User: How can a nanobody grip a site made mostly of loops, where exposed backbone and several glycines lie among acidic side chains and a few hydrophobic ones? The target is a STAS-like domain-containing protein from Pseudomonadota.

Target: MNVGSISVTKQFSEYPAGRYRQDGKFSGEVFRDDLLAPSLKRHDVVEIDLDGAMGYGSSFLEEAFGGLVRKHHMDPKSLRKQLRFKSNDEPSLVDEIWVYIDDARA

Starting nanobody: EVQLVESGGGLVQTGGSLRLSCTASGSILSFLVIGWYRQVPGTQYELVAGISRRGKLKYEDSVKGRFTISRDNAKNTLYLQMNSLKPEDTGMYYCAGIYYDSGAISWGQGTQVTVSS

Predicted structure:
């Protein structure tokens, strides 16, 4: 089992914000395309550490995670097997992320 | 769009204190993070202090123990209490907030803080 890990604060930003690349360097599209999707293609499991950031807005999360389904055509069932989250600061983020992933199929 | 208006800047001697205020034209809880940024002329903006919607605080290392960020949600006002001011704290101080929904950033017009020797 090949396990990747991503720490948002250490590898991306303490202030993730915005939806698209034109919104800024730390937007959901940038995170998805530059870090998240490549890691999912290289590893069987990817653990994502969400702790430490000042917070996550809905546009960031929806583009980063819902965009895996919309733009990268990944399957929500497969993502449930592949993604693991650490979110001790705000455990409800994980439920919110799965709503975005599931809703992107619809 | 929520507009942000700063006040409270001015000229103060080293060791002095100032209190900055930032009044929002709408709910301050529309922001995921709202905070104070400063710019010394010819330099990049740097975060001074921020407060998240849920109350998480962040301070730049050089201001820890001297500055206190707080907010009054009922008055839609953000504060920065600045104590033990040093000449290197001189700069234009901006209130800025990142919207929870869109991730867009709203900026105030800035207020000048000048700390004399």
């Amino acid at each position: 089992m090949n396990v990747g890990s991503i720490s948002v604060t250490k590898q991306f930003s303490e202030y993730p914000a915005g939806r698209y690349r034109q919104d800024g360097k730390f937007s959901g599209e940038v995170f998805r395309d530059d870090l998240l999707a490549p890691s999912l293609k290289r590893h069987d499991v990817v653990e994502i550490d969400l702790d430490g950031a000042m917070g996550y807005g809905s546009s960031f999360l929806e583009e980063a995670f819902g965009g895996l389904v919309r733009k990268h055509h990944m399957d929500p069932k497969s993502l449930r097997k592949q993604l693991r989250f650490k979110s001790n600061d705000e455990p409800s983020l994980v439920d919110e992320i799965w709503v975005y992933i599931d809703d992107a199929r619809a | 769009e929520v507009q942000l208006v700063e006040s409270g800047g001015g000229l103060v001697q080293t060791g002095g204190s100032l209190r900055l205020s930032c009044t929002a034209s709408g709910s301050i809880l529309s922001f995921l993070v709202i905070g104070w940024y400063r710019q010394v002329p010819g330099t990049q903006y740097e975060l001074v202090a921020g407060i998240s919607r849920r109350g998480k605080l962040k301070y730049e290392d050089s201001v820890k123990g001297r500055f206190t960020i707080s907010r009054d949600n009922a008055k839609n006002t953000l504060y920065l209490q600045m104590n033990s001011l040093k000449p290197e704290d001189t700069g234009m101080y901006y209130c800025a907030g990142i919207y929870y929904d869109s991730g867009a950033i709203s900026w105030g017009q800035g207020t000048q803080v000048t700390v004399s020797s």

Model: Such a surface offers backbone hydrogen bonds, nonpolar packing and charge pairing, but polar contacts must repay the cost of displacing water. The structures here are computed, so every effect on binding is a prediction rather than a measurement. Numbering runs sequentially along each chain, not by an antibody scheme.

User: The first candidate makes I98S and Y100D in CDR3. What happens?

Model: The pair is predicted to weaken binding. In the starting binder, Ile98 rests on the target's Ala17, while Tyr100 lies against the target's Gly57 and Ser58 and forms a backbone hydrogen bond with the latter. The candidate has no reliable pose. Both edits remove nonpolar surface, and their effects cannot be separated.

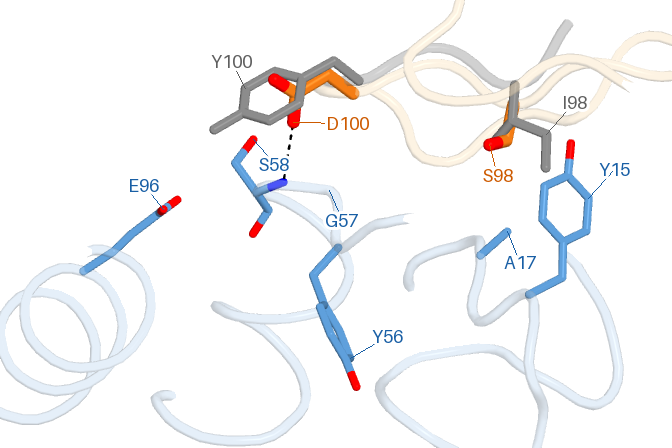
I98S and Y100D near the target's Ala17, Gly57 and Ser58, with old side chains gray, new ones orange and target residues blue. Here and below, any dashes link polar atoms that lie close in one sampled model; the discussion ignores those that don't recur across predictions.

User: What about L32P in CDR1 with I51V in CDR2?

Model: Predicted affinity is much lower. The binder's Leu32 covers the target's Gly55 and Tyr56, whereas its Ile51 only grazes the target's Met54. No dependable pose emerges. Proline may distort CDR1, though this pair alone cannot show which edit matters.

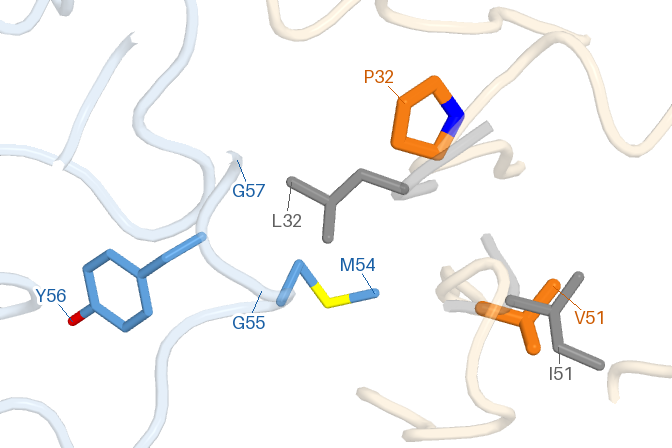
L32P and I51V with the target's Met54, Gly55 and Tyr56.

User: And L32V alone?

Model: Predicted affinity is about the same. The shorter valine still meets the target's Gly55 and Tyr56. Elsewhere, the binder's Lys56 loses its hydrogen bonds to the backbone of the target's Gly52 and Ala53 and instead packs against Gly52. The starting nanobody remains the best design so far.

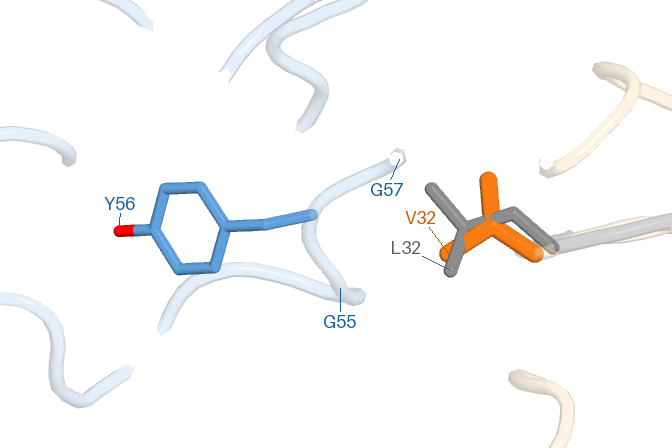
L32V beside the target's Gly55 and Tyr56.

User: How does Y100H fare?

Model: It is predicted to weaken binding. Histidine keeps an aromatic ring, but a smaller, more polar one, which may cover the target's Gly57 and Ser58 less well than tyrosine. The pose is too uncertain to confirm that.

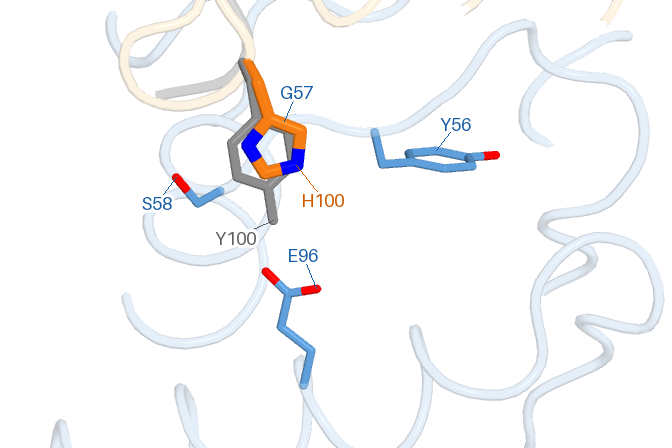
Y100H near the target's Gly57, Ser58 and Glu96.

User: What does K56S do in CDR2?

Model: It lowers predicted affinity. The binder's Lys56 forms a salt bridge with the target's Asp89, hydrogen-bonds to the backbone of Gly52 and Ala53, and lies along Met54. Serine has neither the reach nor the charge, which plausibly explains why no convincing pose appears.

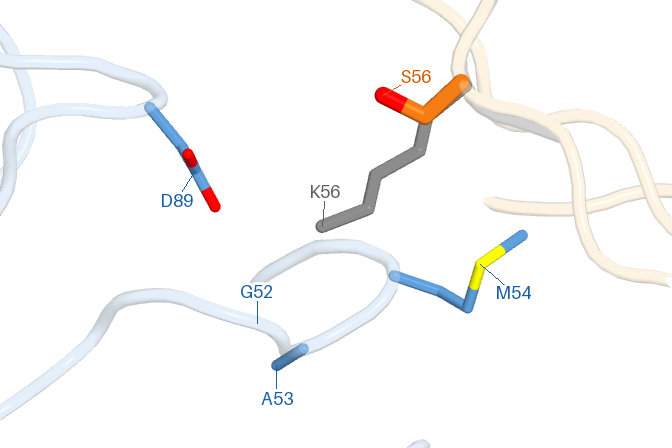
K56S with the target's Gly52, Ala53, Met54 and Asp89.

User: Next come R54I in CDR2 and S102T in CDR3.

Model: Together they are predicted to strengthen binding, giving a new best design so far. The binder's Arg54 packs against the target's Glu90 and forms a salt bridge with it; isoleucine keeps only the packing. The binder's Thr102 donates or accepts a backbone hydrogen bond with the target's Ser59, just as serine does. These contacts do not explain the gain, and neither edit can yet take the credit.

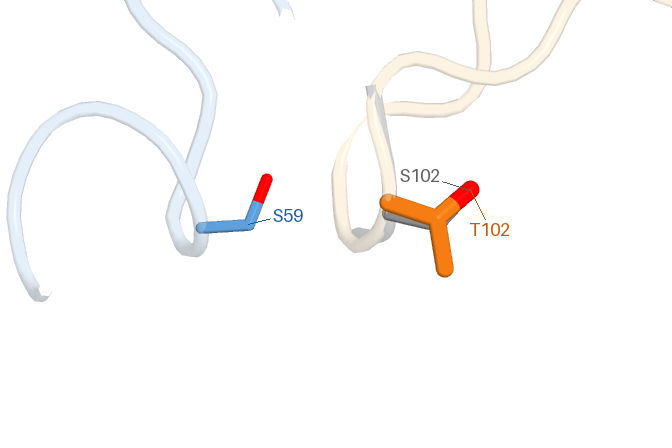
The S102T edit beside the target's Ser59.

User: With those two carried forward, what about Y100S?

Model: Predicted affinity falls sharply. In the best design so far, the binder's Tyr100 also hydrogen-bonds to the target's Glu96, besides its contacts with Gly57 and Ser58. Serine keeps a hydroxyl but lacks the ring that both covers the surface and holds that hydroxyl out. The candidate finds no trustworthy pose.

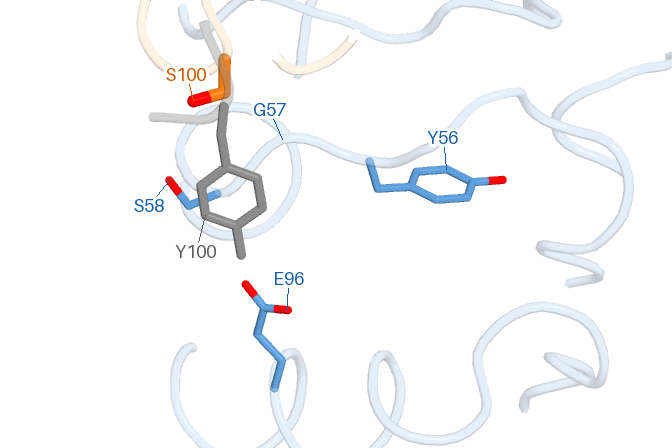
Y100S near the target's Gly57, Ser58 and Glu96.

User: How about K56V?

Model: This edit is predicted to weaken binding. The binder's Lys56 now bonds to the backbone of the target's Ala53 and pairs with Asp89. Valine's short hydrocarbon side chain can do neither, and the binder's placement becomes uncertain.

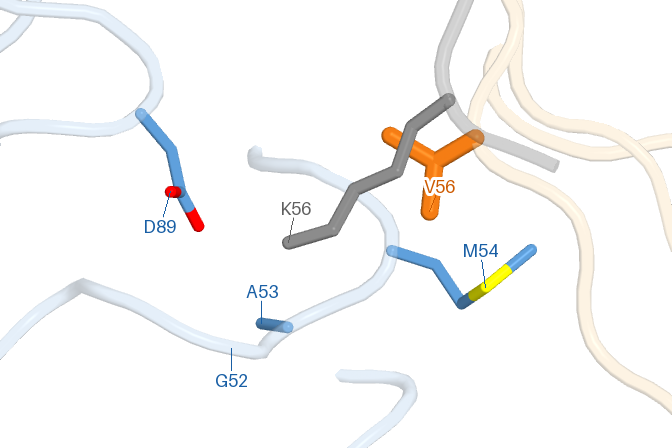
K56V with the target's Ala53 and Asp89.

User: And K56Y?

Model: Predicted affinity is lower here too, without a reliable pose. Tyrosine offers length and a hydrogen-bond donor, but no positive charge for the target's Asp89. Taken with serine and valine, it suggests that this spot favors lysine's charged tip on a flexible chain.

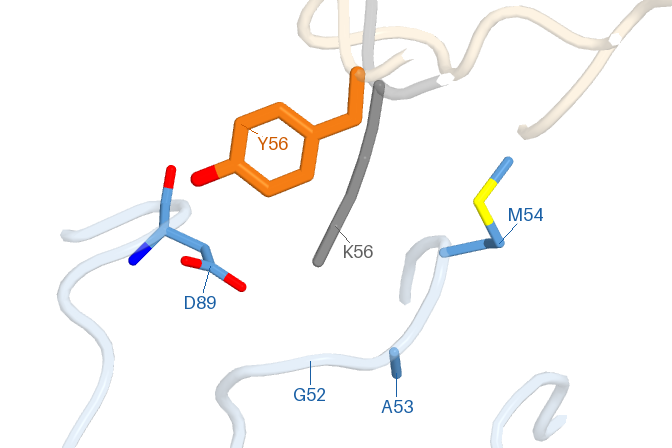
K56Y with the target's Ala53 and Asp89.

User: What happens with Y100N?

Model: It is predicted to weaken binding greatly. Asparagine can form hydrogen bonds, but it is probably too short to lie over the target's Gly57 and Ser58 and also reach Glu96. No credible pose shows what it does instead.

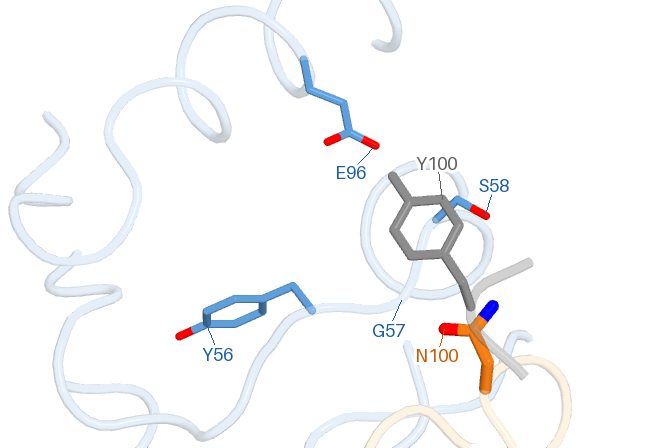
Y100N near the target's Gly57, Ser58 and Glu96.

User: And the longer amide, Y100Q?

Model: Predicted affinity is again far lower, and the pose is unresolved. Glutamine's extra reach does not replace tyrosine, which hints that the broad, rigid ring against the target's Gly57 and Ser58 matters beyond any bond to Glu96.

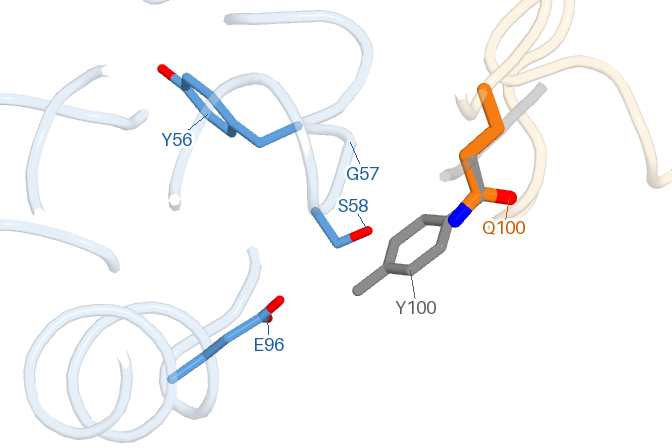
Y100Q near the target's Gly57, Ser58 and Glu96.

User: What if T102S restores the original serine?

Model: Predicted affinity is essentially unchanged, and Thr102 stays in the binder. Either residue bonds to the target's Ser59 through its backbone, so the methyl group seems unimportant. This candidate differs from the start only by R54I, which points to that edit as the source of the earlier gain. Perhaps an exposed salt bridge barely repays its loss of water, while isoleucine packs at less cost.

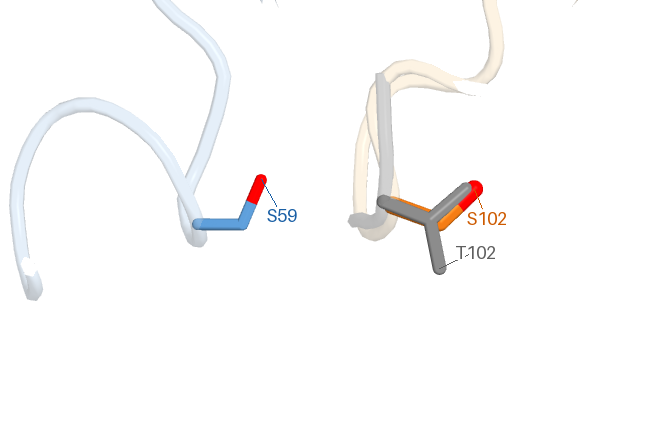
T102S beside the target's Ser59.

User: What does L32V do in the current background?

Model: Here it is predicted to strengthen binding, and it joins the best design so far. Valine touches the target's Gly55 and Tyr56 just as leucine does, so the contacts offer no explanation. The same edit is neutral in the starting nanobody, so its value may depend on the surrounding sequence.

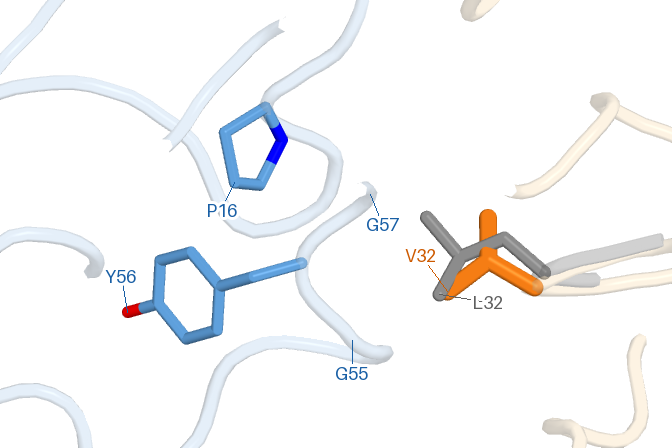
L32V with the target's Pro16, Gly55 and Tyr56.

User: How does I51P turn out?

Model: Predicted affinity drops steeply, with no dependable pose. The binder's Ile51 scarcely touches the target's Met54, so lost contact is an unlikely cause. Proline lacks a backbone amide hydrogen and may disrupt the strand that supports CDR2.

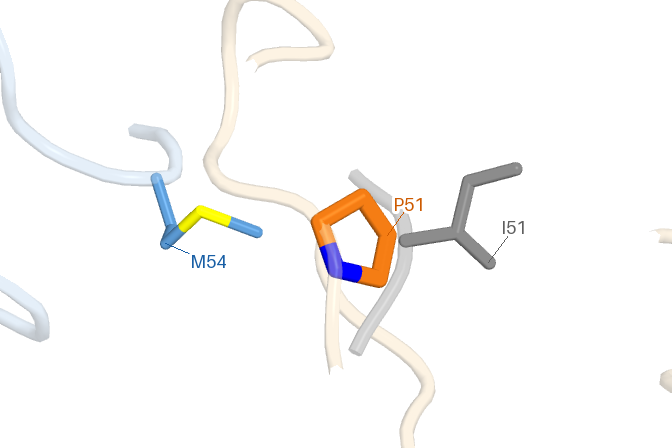
I51P near the target's Met54, with the variant laid onto the earlier design's pose.

User: What about K58R in CDR2 together with Y100A?

Model: The combination is predicted to weaken binding severely. The binder's Lys58 pairs with the target's Glu14 and leans on Met54. Arginine keeps that charge, whereas alanine removes the ring that contacts the target's Gly57, Ser58 and Glu96. The other Tyr100 edits make alanine the likelier cause, but the pose is uncertain and arginine is not tested alone.

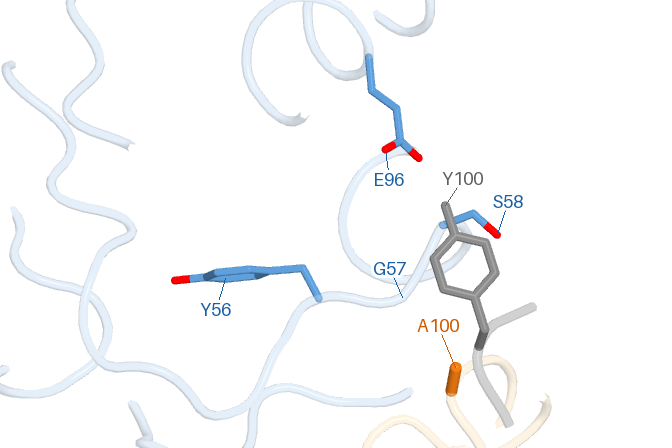
The Y100A edit near the target's Gly57, Ser58 and Glu96.

User: And V32P?

Model: Much weaker binding is predicted, and no convincing pose forms. The binder's Val32 sits against the target's Gly55 and Tyr56. Proline is similar in size and also nonpolar, so its backbone constraint is the likely problem. That could also account for the earlier result with L32P and I51V.

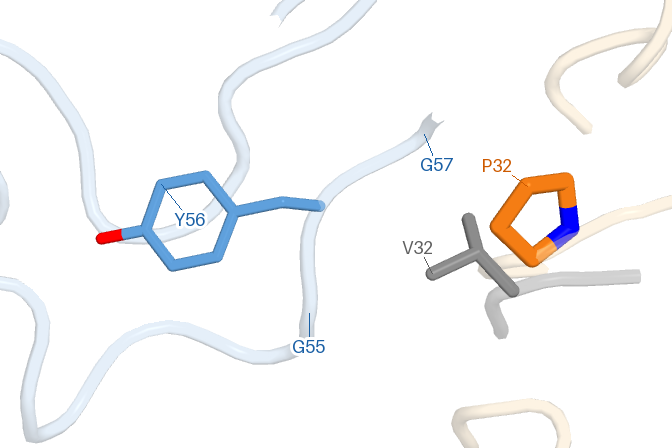
V32P beside the target's Gly55 and Tyr56.

User: What does G103I do in CDR3?

Model: It lowers predicted affinity a great deal. The binder's Gly103 only brushes the target's Ala17, Gly18 and Ser59. A branched side chain may crowd that space or prevent a backbone shape that glycine allows. Without a reliable pose, both remain possible.

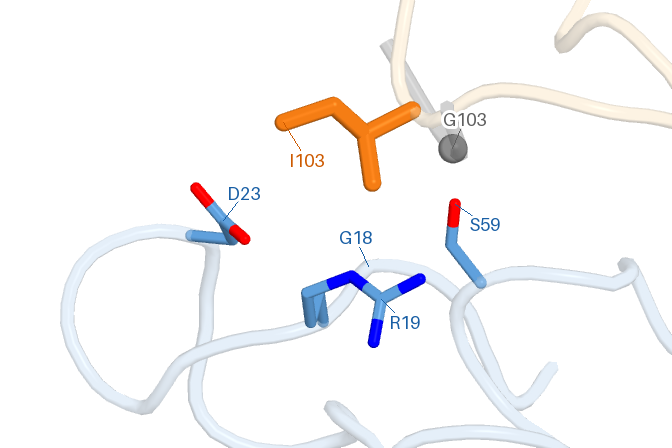
G103I with the target's Gly18, Arg19, Asp23 and Ser59.

User: How do Y100D and D101N fare together?

Model: Predicted affinity is far lower. The binder's Asp100 still touches the target's Gly57 and bonds to the backbone of Ser58, but tyrosine's packing on Ser58, its backbone-to-backbone bond there and its link to Glu96 are gone. The binder's Asp101 bonds to the target's Ser59 through its backbone, whereas Asn101 merely skims Gly18, Arg19 and Ser59. The binder's Thr102 loses its bond to Ser59 too. The loop seems to loosen as a unit, though the edits are not separated.

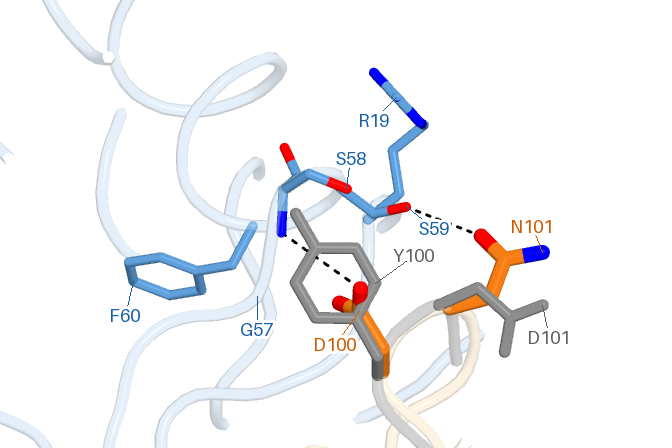
Y100D and D101N with the target's Arg19, Gly57, Ser58 and Ser59, with the old binder laid onto the new pose.

User: What about V33M in CDR1?

Model: It is predicted to strengthen binding and is carried forward. The binder's Val33 touches only the target's Met54, while methionine reaches Tyr15 as well. Its long, flexible side chain probably fills out this hydrophobic patch. The binder's Lys56 also exchanges its hydrogen bond to the target's Ala53 for packing on Gly52 and Ala53.

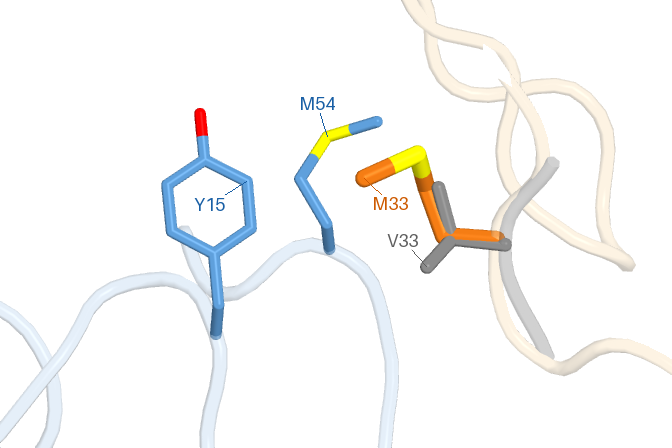
V33M with the target's Tyr15 and Met54.

User: Which design is best overall, and what does this target want from a binder?

Model: The best carries L32V, V33M, R54I and S102T. Its predicted affinity is much higher than that of the start, although the modeled interface is only moderately certain.

Final nanobody: EVQLVESGGGLVQTGGSLRLSCTASGSILSFVMIGWYRQVPGTQYELVAGISRIGKLKYEDSVKGRFTISRDNAKNTLYLQMNSLKPEDTGMYYCAGIYYDTGAISWGQGTQVTVSS

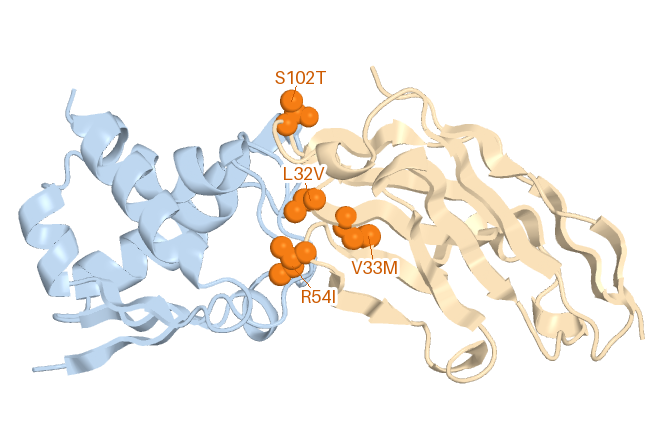
The final complex, with the target pale blue, the binder pale orange and side chains that differ from the start as orange spheres.

The predictions favor nonpolar cover for the target's Tyr15 and Met54. The binder's Met33 spans both, with framework Leu47 on Tyr15 and Ser52 on Met54. Beside them, the binder's compact Val32 suits the target's Gly55 and Tyr56.

Charge pairing is favored selectively. The binder's Lys56, facing the target's Asp89, outperforms every replacement tried, and its Lys58 keeps a salt bridge with the target's Glu14. Opposite the target's Glu90, however, isoleucine appears preferable to arginine at binder position 54.

In CDR3, the predictions favor Tyr100, with its ring over the target's Gly57 and Ser58 and its hydroxyl toward Glu96. The binder's backbone at 101 and 102 holds the target's Ser59, and serine or threonine serves at 102. They disfavor smaller or more polar replacements for the binder's Tyr100, neutral residues at 56, proline at 32 or 51, and bulk at Gly103.